The target is UPF0248 protein ENU69_11220, from a Candidatus Bathyarchaeota archaeon.

Target sequence: MGRLRIRDILNEIKWSGKYRISDIEIYFISRDHRNNVEKVLFTDISELRPGSIIIRKNHEEKYIPHHRIVRIAKISGEVIWSKQST

Starting nanobody, numbered sequentially along its chain: QVQLQESGGGLVQAGDSLRLSCAASGRTASIFSMGWFRQAPGKEREFVAGILFDDDDTHYADFVKGRFTISRDNVKNTVYLQMNSLKPEDTAVYYCAANKNYNVITSLSDVDYWGQGTQVTVSS

All structures and binding effects described here are computed predictions, not experimental measurements.

## Step 1: F32Y

Phe32, in the binder's CDR1 loop, rests against target Tyr27, Val37, Val70 and Arg71. What happens when F32Y adds a hydroxyl to its ring?

Result: Predicted affinity is far lower, and the variant has no reliable bound structure. The largely nonpolar patch may have neither room nor a partner for the hydroxyl. The starting design remains the running best.

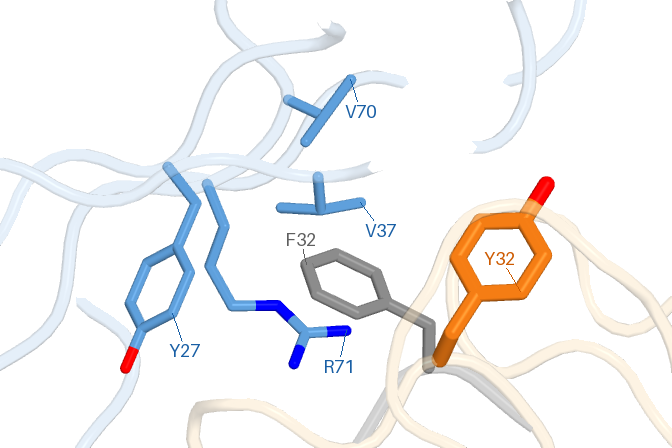
F32Y overlaid on the earlier pose, with the old side chain gray, the new one orange, and target Tyr27, Val37, Val70 and Arg71 blue. Each close-up shows one of several predicted models, with close polar atoms joined by dashes; some don't hold up in repeat predictions, and the text doesn't count them.

## Step 2: N101I

Asn101 in CDR3 only grazes target Asn35, Asn36 and Val37. How does N101I, which trades its amide for a branched hydrocarbon, fare?

Result: The variant ranks worse and is set aside. Its placement on the target is uncertain, but a polar side chain may be the more suitable neighbor for two target asparagines.

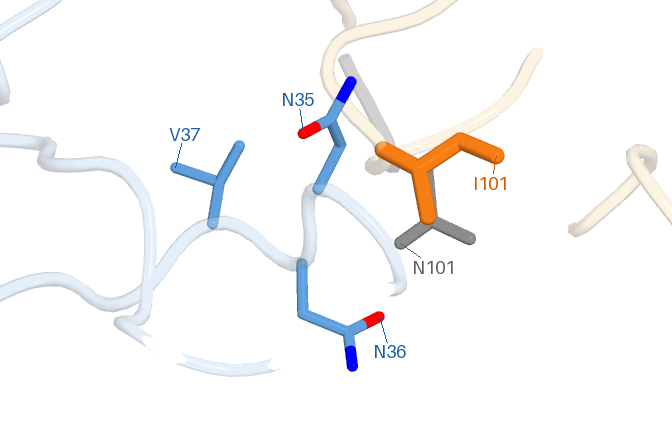
N101I beside target Asn35, Asn36 and Val37.

## Step 3: Y102N

Tyr102 in CDR3 lies against target Ile29, Asn35 and Val70, and its backbone hydrogen-bonds to that of Asn35. What does the smaller, polar side chain of Y102N do here?

Result: A large predicted loss, with no dependable binding geometry. Asparagine could in principle keep the backbone bond, so the likely cost is losing the ring that covers the target's isoleucine and valine.

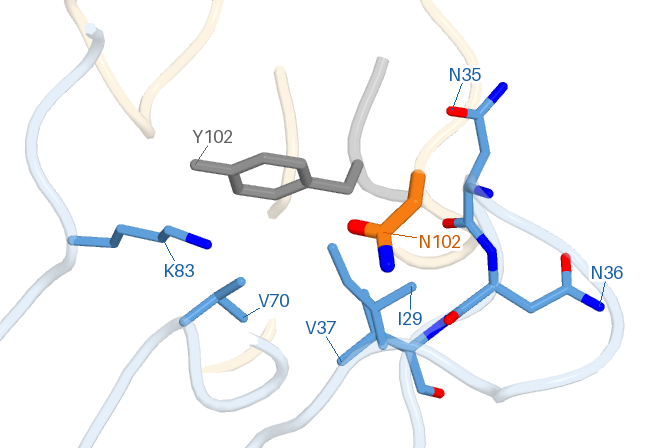
Y102N placed on the earlier pose, near target Ile29, Asn35 and Val70.

## Step 4: D54L

Asp54 in CDR2 forms a salt bridge with target Arg71. What follows when D54L makes this position hydrophobic?

Result: The design ranks far worse and cannot be placed with confidence. Leucine has no charge to pair with the arginine, which suggests that the salt bridge matters.

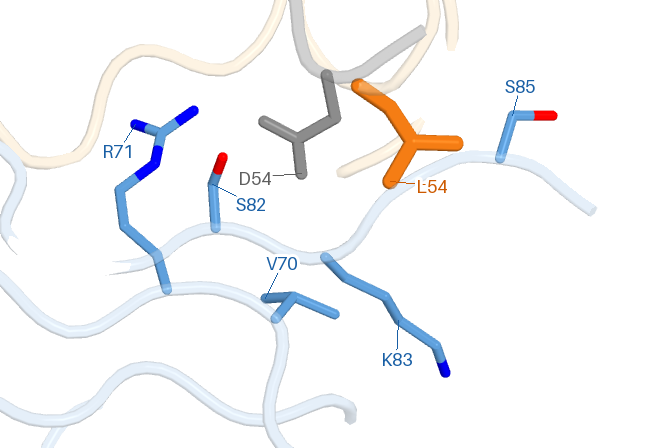
D54L overlaid on the earlier pose, with target Val70, Arg71 and Lys83.

## Step 5: F53L

Next door in CDR2, Phe53 makes only glancing contact with target Arg71. How does F53L, still hydrophobic but smaller, compare?

Result: Predicted affinity is higher, and F53L joins the running best. Leu53 touches Arg71 just as lightly, while binder Asp55 loses its hydrogen bond to target Ser85. These contacts do not explain the gain.

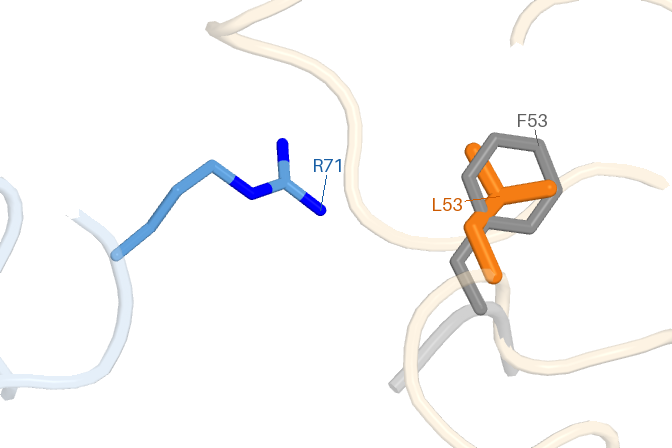
F53L next to target Arg71.

## Step 6: N103W

Asn103 in CDR3 sits against target Asn35. What comes of putting a bulky indole there with N103W?

Result: This brings a large predicted loss, so Asn103 stays. No trustworthy complex emerges, and tryptophan may simply be too big for a spot that suits a small amide.

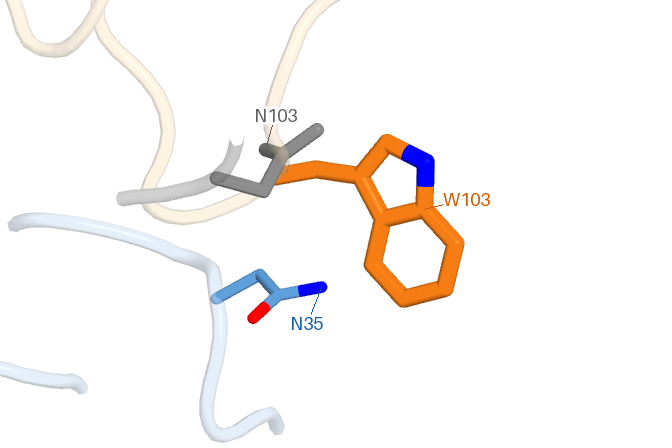
N103W set on the earlier pose beside target Asn35.

## Step 7: D54Q

Binder Asp54 pairs its negative charge with target Arg71. How does D54Q, offering a neutral side chain that can hydrogen-bond, perform?

Result: Predicted affinity is much lower, and the binding geometry is unresolved. Leucine and glutamine both remove the charge, so this position probably needs more than polarity, although aspartate's short reach may also count.

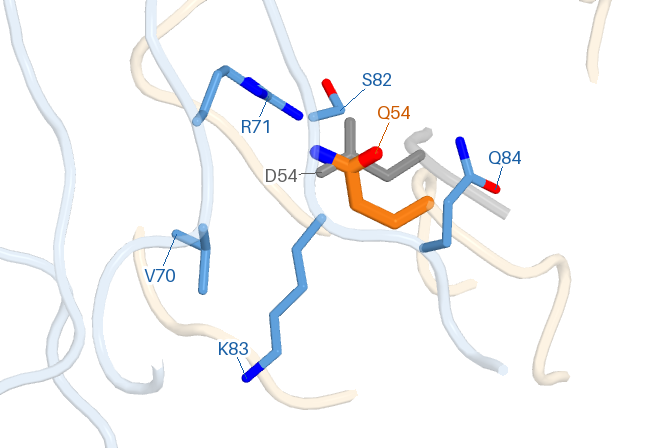
D54Q among target Arg71, Ser82, Lys83 and Gln84.

## Step 8: A29Y

Ala29 in CDR1 nestles against target Tyr27 and Gly77, with a hydrogen bond from its backbone to target Arg71. What is the effect of enlarging it through A29Y?

Result: The variant ranks far worse, with no convincing bound arrangement. A tyrosine probably cannot fit where the methyl group lets the loop approach the target closely.

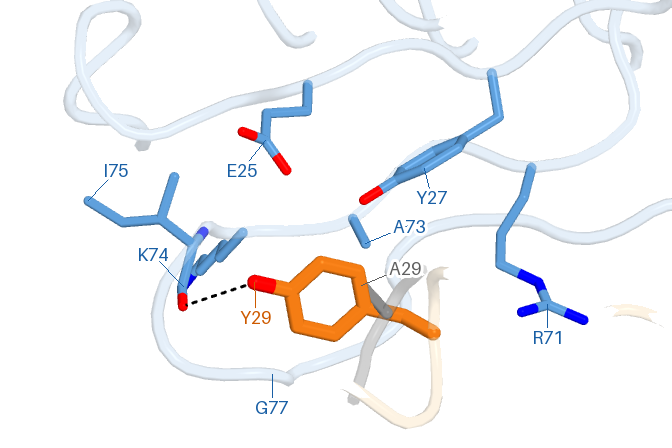
A29Y surrounded by target Tyr27, Arg71, Ala73 and Gly77.

## Step 9: S30W

Ser30 in CDR1 brushes target Tyr27 and Arg71. What does the broad aromatic surface introduced by S30W change?

Result: Predicted affinity is far lower, and Ser30 is retained. Trp30 does lean on target Tyr27 and Lys39, and binder Asn103 gains a hydrogen bond to target Asn35. The added contacts leave the loss unexplained, though the bulky ring might strain CDR1.

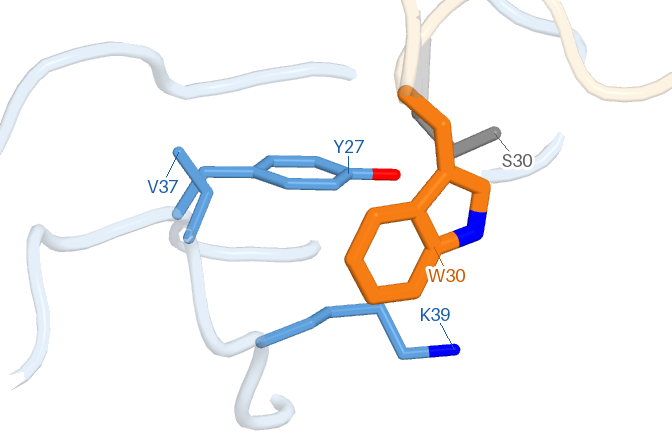
S30W with target Tyr27, Val37 and Lys39.

## Step 10: I31L

Ile31 in CDR1 hydrogen-bonds to target Arg71 through its backbone. Does it matter if I31L moves the side chain's branch point?

Result: It does, with a large predicted loss and no reliable placement. Since the bond belongs to the backbone, isoleucine may act indirectly, holding the loop in a shape that presents it to Arg71.

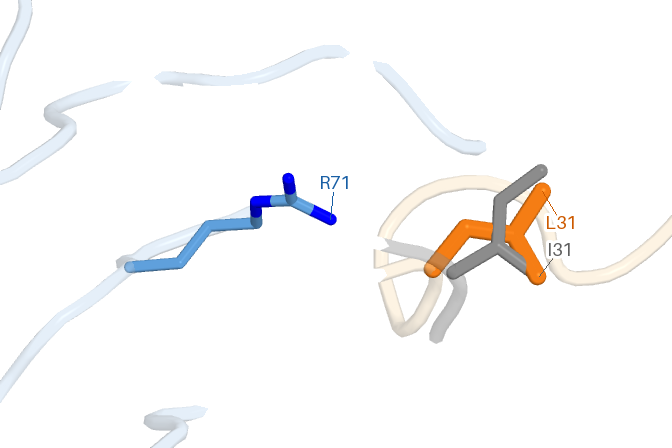
I31L superimposed on the earlier pose near target Arg71.

## Step 11: T28V

Thr28 in CDR1 is in faint contact with target Arg71 and Gly77. What happens when T28V exchanges its hydroxyl for a methyl group?

Result: Predicted affinity is essentially unchanged, and the running best keeps Thr28. Valine has a similar shape and makes the same light contacts, so the hydroxyl seems to contribute little.

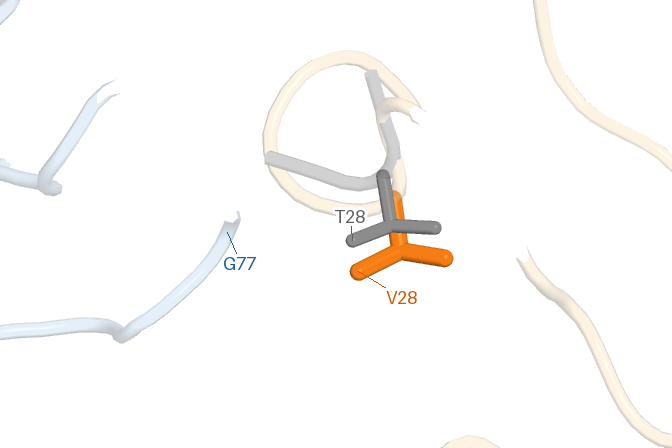
T28V beside target Gly77.

## Step 12: I31N

Binder Ile31 has a nonpolar side chain but reaches target Arg71 with a backbone hydrogen bond. How does the polar replacement I31N fare?

Result: It ranks far worse, leaving the bound structure in doubt. Taken with I31L, this suggests that the loop depends on isoleucine's particular shape, which neither replacement reproduces.

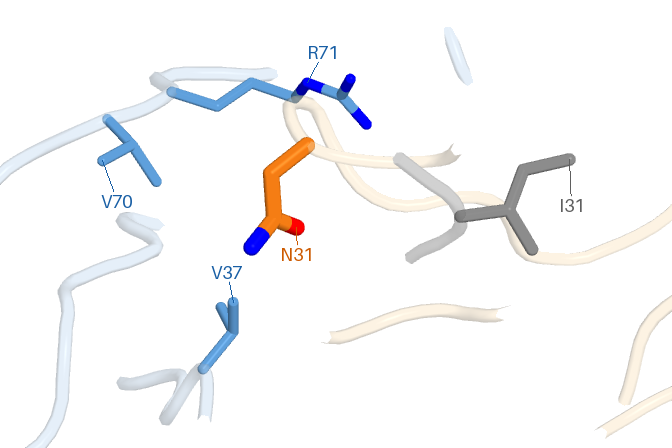
I31N on the earlier pose, with target Val37, Val70 and Arg71.

## Step 13: F32L

The ring of binder Phe32 meets target Tyr27, Val37, Val70 and Arg71. What if F32L keeps the position hydrophobic without the ring?

Result: The predicted loss is large, and no dependable complex is found. Leucine is smaller and lacks a flat face, so it probably cannot cover the same patch.

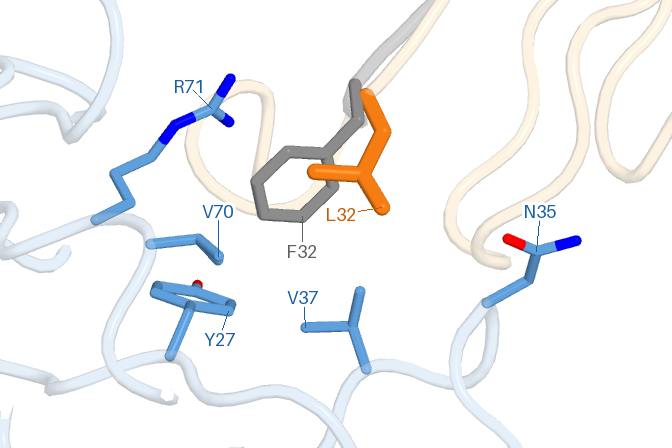
F32L overlaid on the earlier pose, facing target Tyr27, Val37, Val70 and Arg71.

## Step 14: F32I

F32I offers that same target patch a side chain that branches closer to the backbone. How does it compare with binder Phe32?

Result: Predicted affinity is again far lower, with the placement uncertain. Tyrosine, leucine and isoleucine all fall short, pointing to a site that prefers a plain aromatic ring. The running best still carries only F53L.

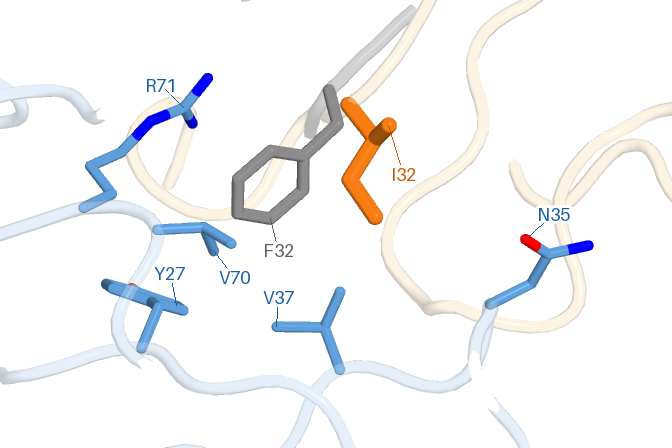
F32I placed on the earlier pose amid target Tyr27, Val37, Val70 and Arg71.

## Step 15: D55G

In the running best, Asp55 of CDR2 rests on target Gln84. What does removing its side chain with D55G do?

Result: A predicted gain, and D55G is carried forward alongside F53L. Gly55 only skims target Gln84 and Ser85, so direct contact does not account for it. Glycine may let the loop turn more easily, or ease repulsion within a run of binder aspartates.

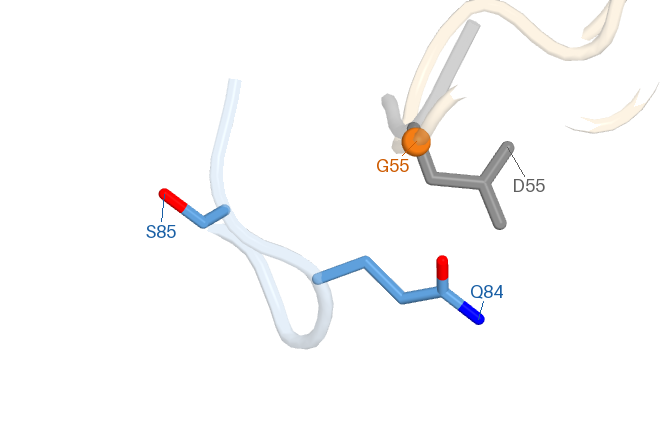
D55G near target Gln84 and Ser85.

## Step 16: N101L

Binder Asn101 now lies against target Asn35. What happens when N101L substitutes a nonpolar side chain of similar size?

Result: The design ranks far worse, so Asn101 stays. Leu101 settles against target Asn36 instead, and binder Asn103 loses its packing with target Asn35. As with N101I, removing the amide may disturb how CDR3 meets this polar loop.

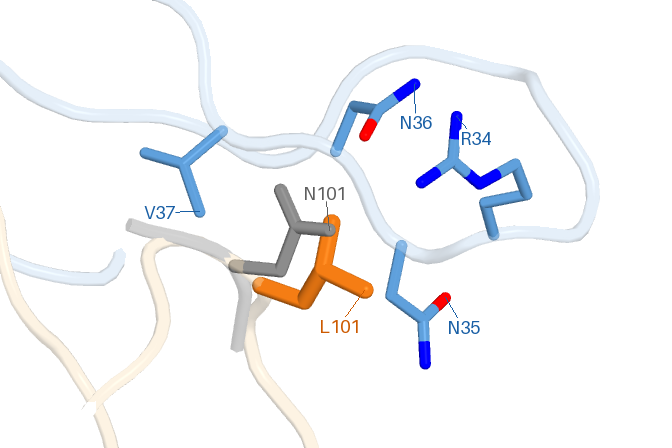
N101L alongside target Arg34, Asn35, Asn36 and Val37.

## Step 17: L53E

Binder Leu53 has only marginal contact with target Arg71 and Thr86. How does L53E, adding a negative charge near that arginine, play out?

Result: Predicted affinity is much lower, and Leu53 is kept. Glu53 ends up grazing target Ser82 and Lys83. Binder Asn103 gains a hydrogen bond to target Asn35, but binder Asp54 loses its salt bridge, and the binder's Arg72 comes close to target Arg71. Trading an attraction for a repulsion is the likely cost.

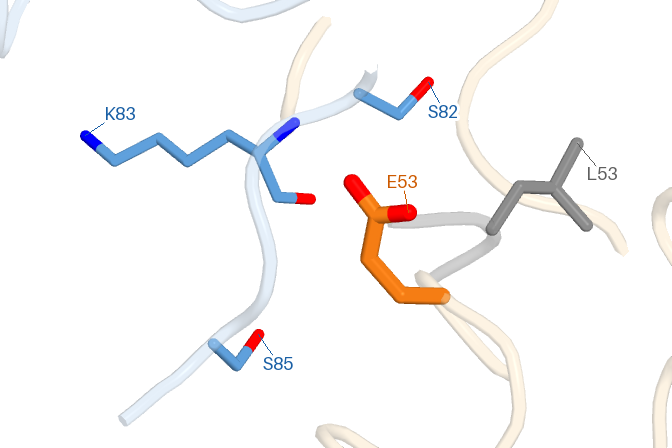
L53E with the old binder overlaid on the new pose, near target Ser82, Lys83 and Ser85.

## Step 18: N99H

Asn99, near the start of CDR3, makes no consistent contact with the target. Does introducing an imidazole ring with N99H make a difference?

Result: The variant ranks better and becomes the running best. His99 has no lasting target contact either, so the interface offers no explanation. An effect on the shape of CDR3 is one possibility.

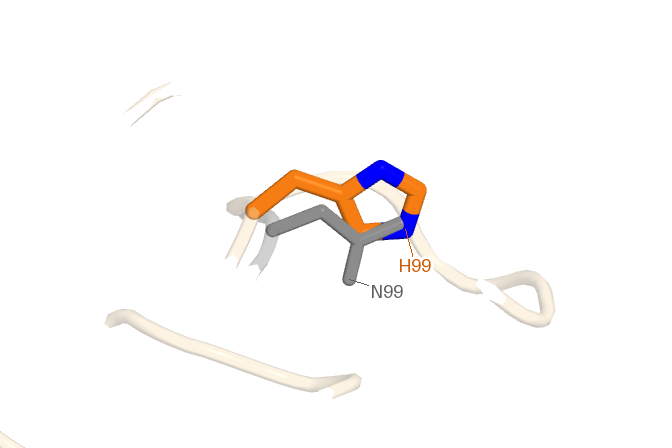
N99H, with no target residue close enough to be shown.

## What this target wants

The best design overall is F53L/D55G/N99H. It ranks far better than the starting nanobody, and its interface is predicted with confidence.

Final sequence: QVQLQESGGGLVQAGDSLRLSCAASGRTASIFSMGWFRQAPGKEREFVAGILLDGDDTHYADFVKGRFTISRDNVKNTVYLQMNSLKPEDTAVYYCAAHKNYNVITSLSDVDYWGQGTQVTVSS

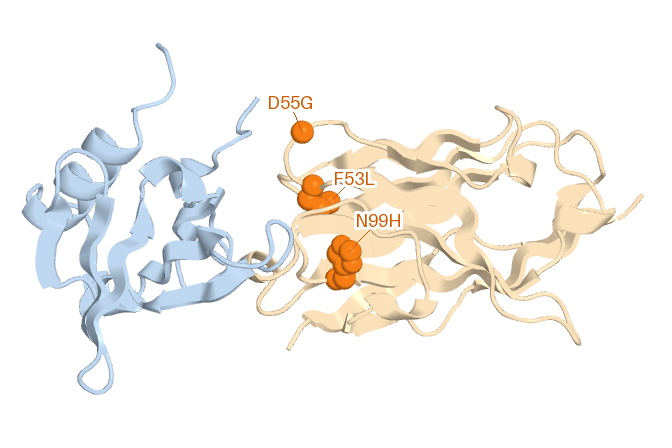
The final complex, with the target pale blue, the binder pale orange and the F53L/D55G/N99H positions marked by orange spheres.

The predictions favor two aromatic side chains on the target's exposed strands: binder Phe32 against target Tyr27, Val37, Val70 and Arg71, and binder Tyr102 against target Ile29 and Val70. Tyr102 also bonds backbone to backbone with target Asn35. Removing either ring is strongly disfavored, as is adding a hydroxyl to Phe32.

Target Arg71 is the polar hub of the modelled interface, forming a salt bridge with binder Asp54 and hydrogen bonds with the backbones of binder Ala29 and Ile31. The predictions favor a negative charge at 54, a small side chain at 29 and isoleucine at 31. Beside the target's Asn35 loop, they prefer asparagine at binder positions 101 and 103 to the hydrophobic replacements tried. Binder Arg27 also forms a salt bridge with target Glu25 while lying near the like charge of target Lys39, but its importance is untested.

The predicted gains come from positions at the edge of the interface or away from it: leucine at 53, glycine at 55 and histidine at 99. The predictions favor tuning such positions while preserving the central contacts, and avoiding bulky rings at 29, 30 and 103, a neutral residue at 54 and glutamate at 53.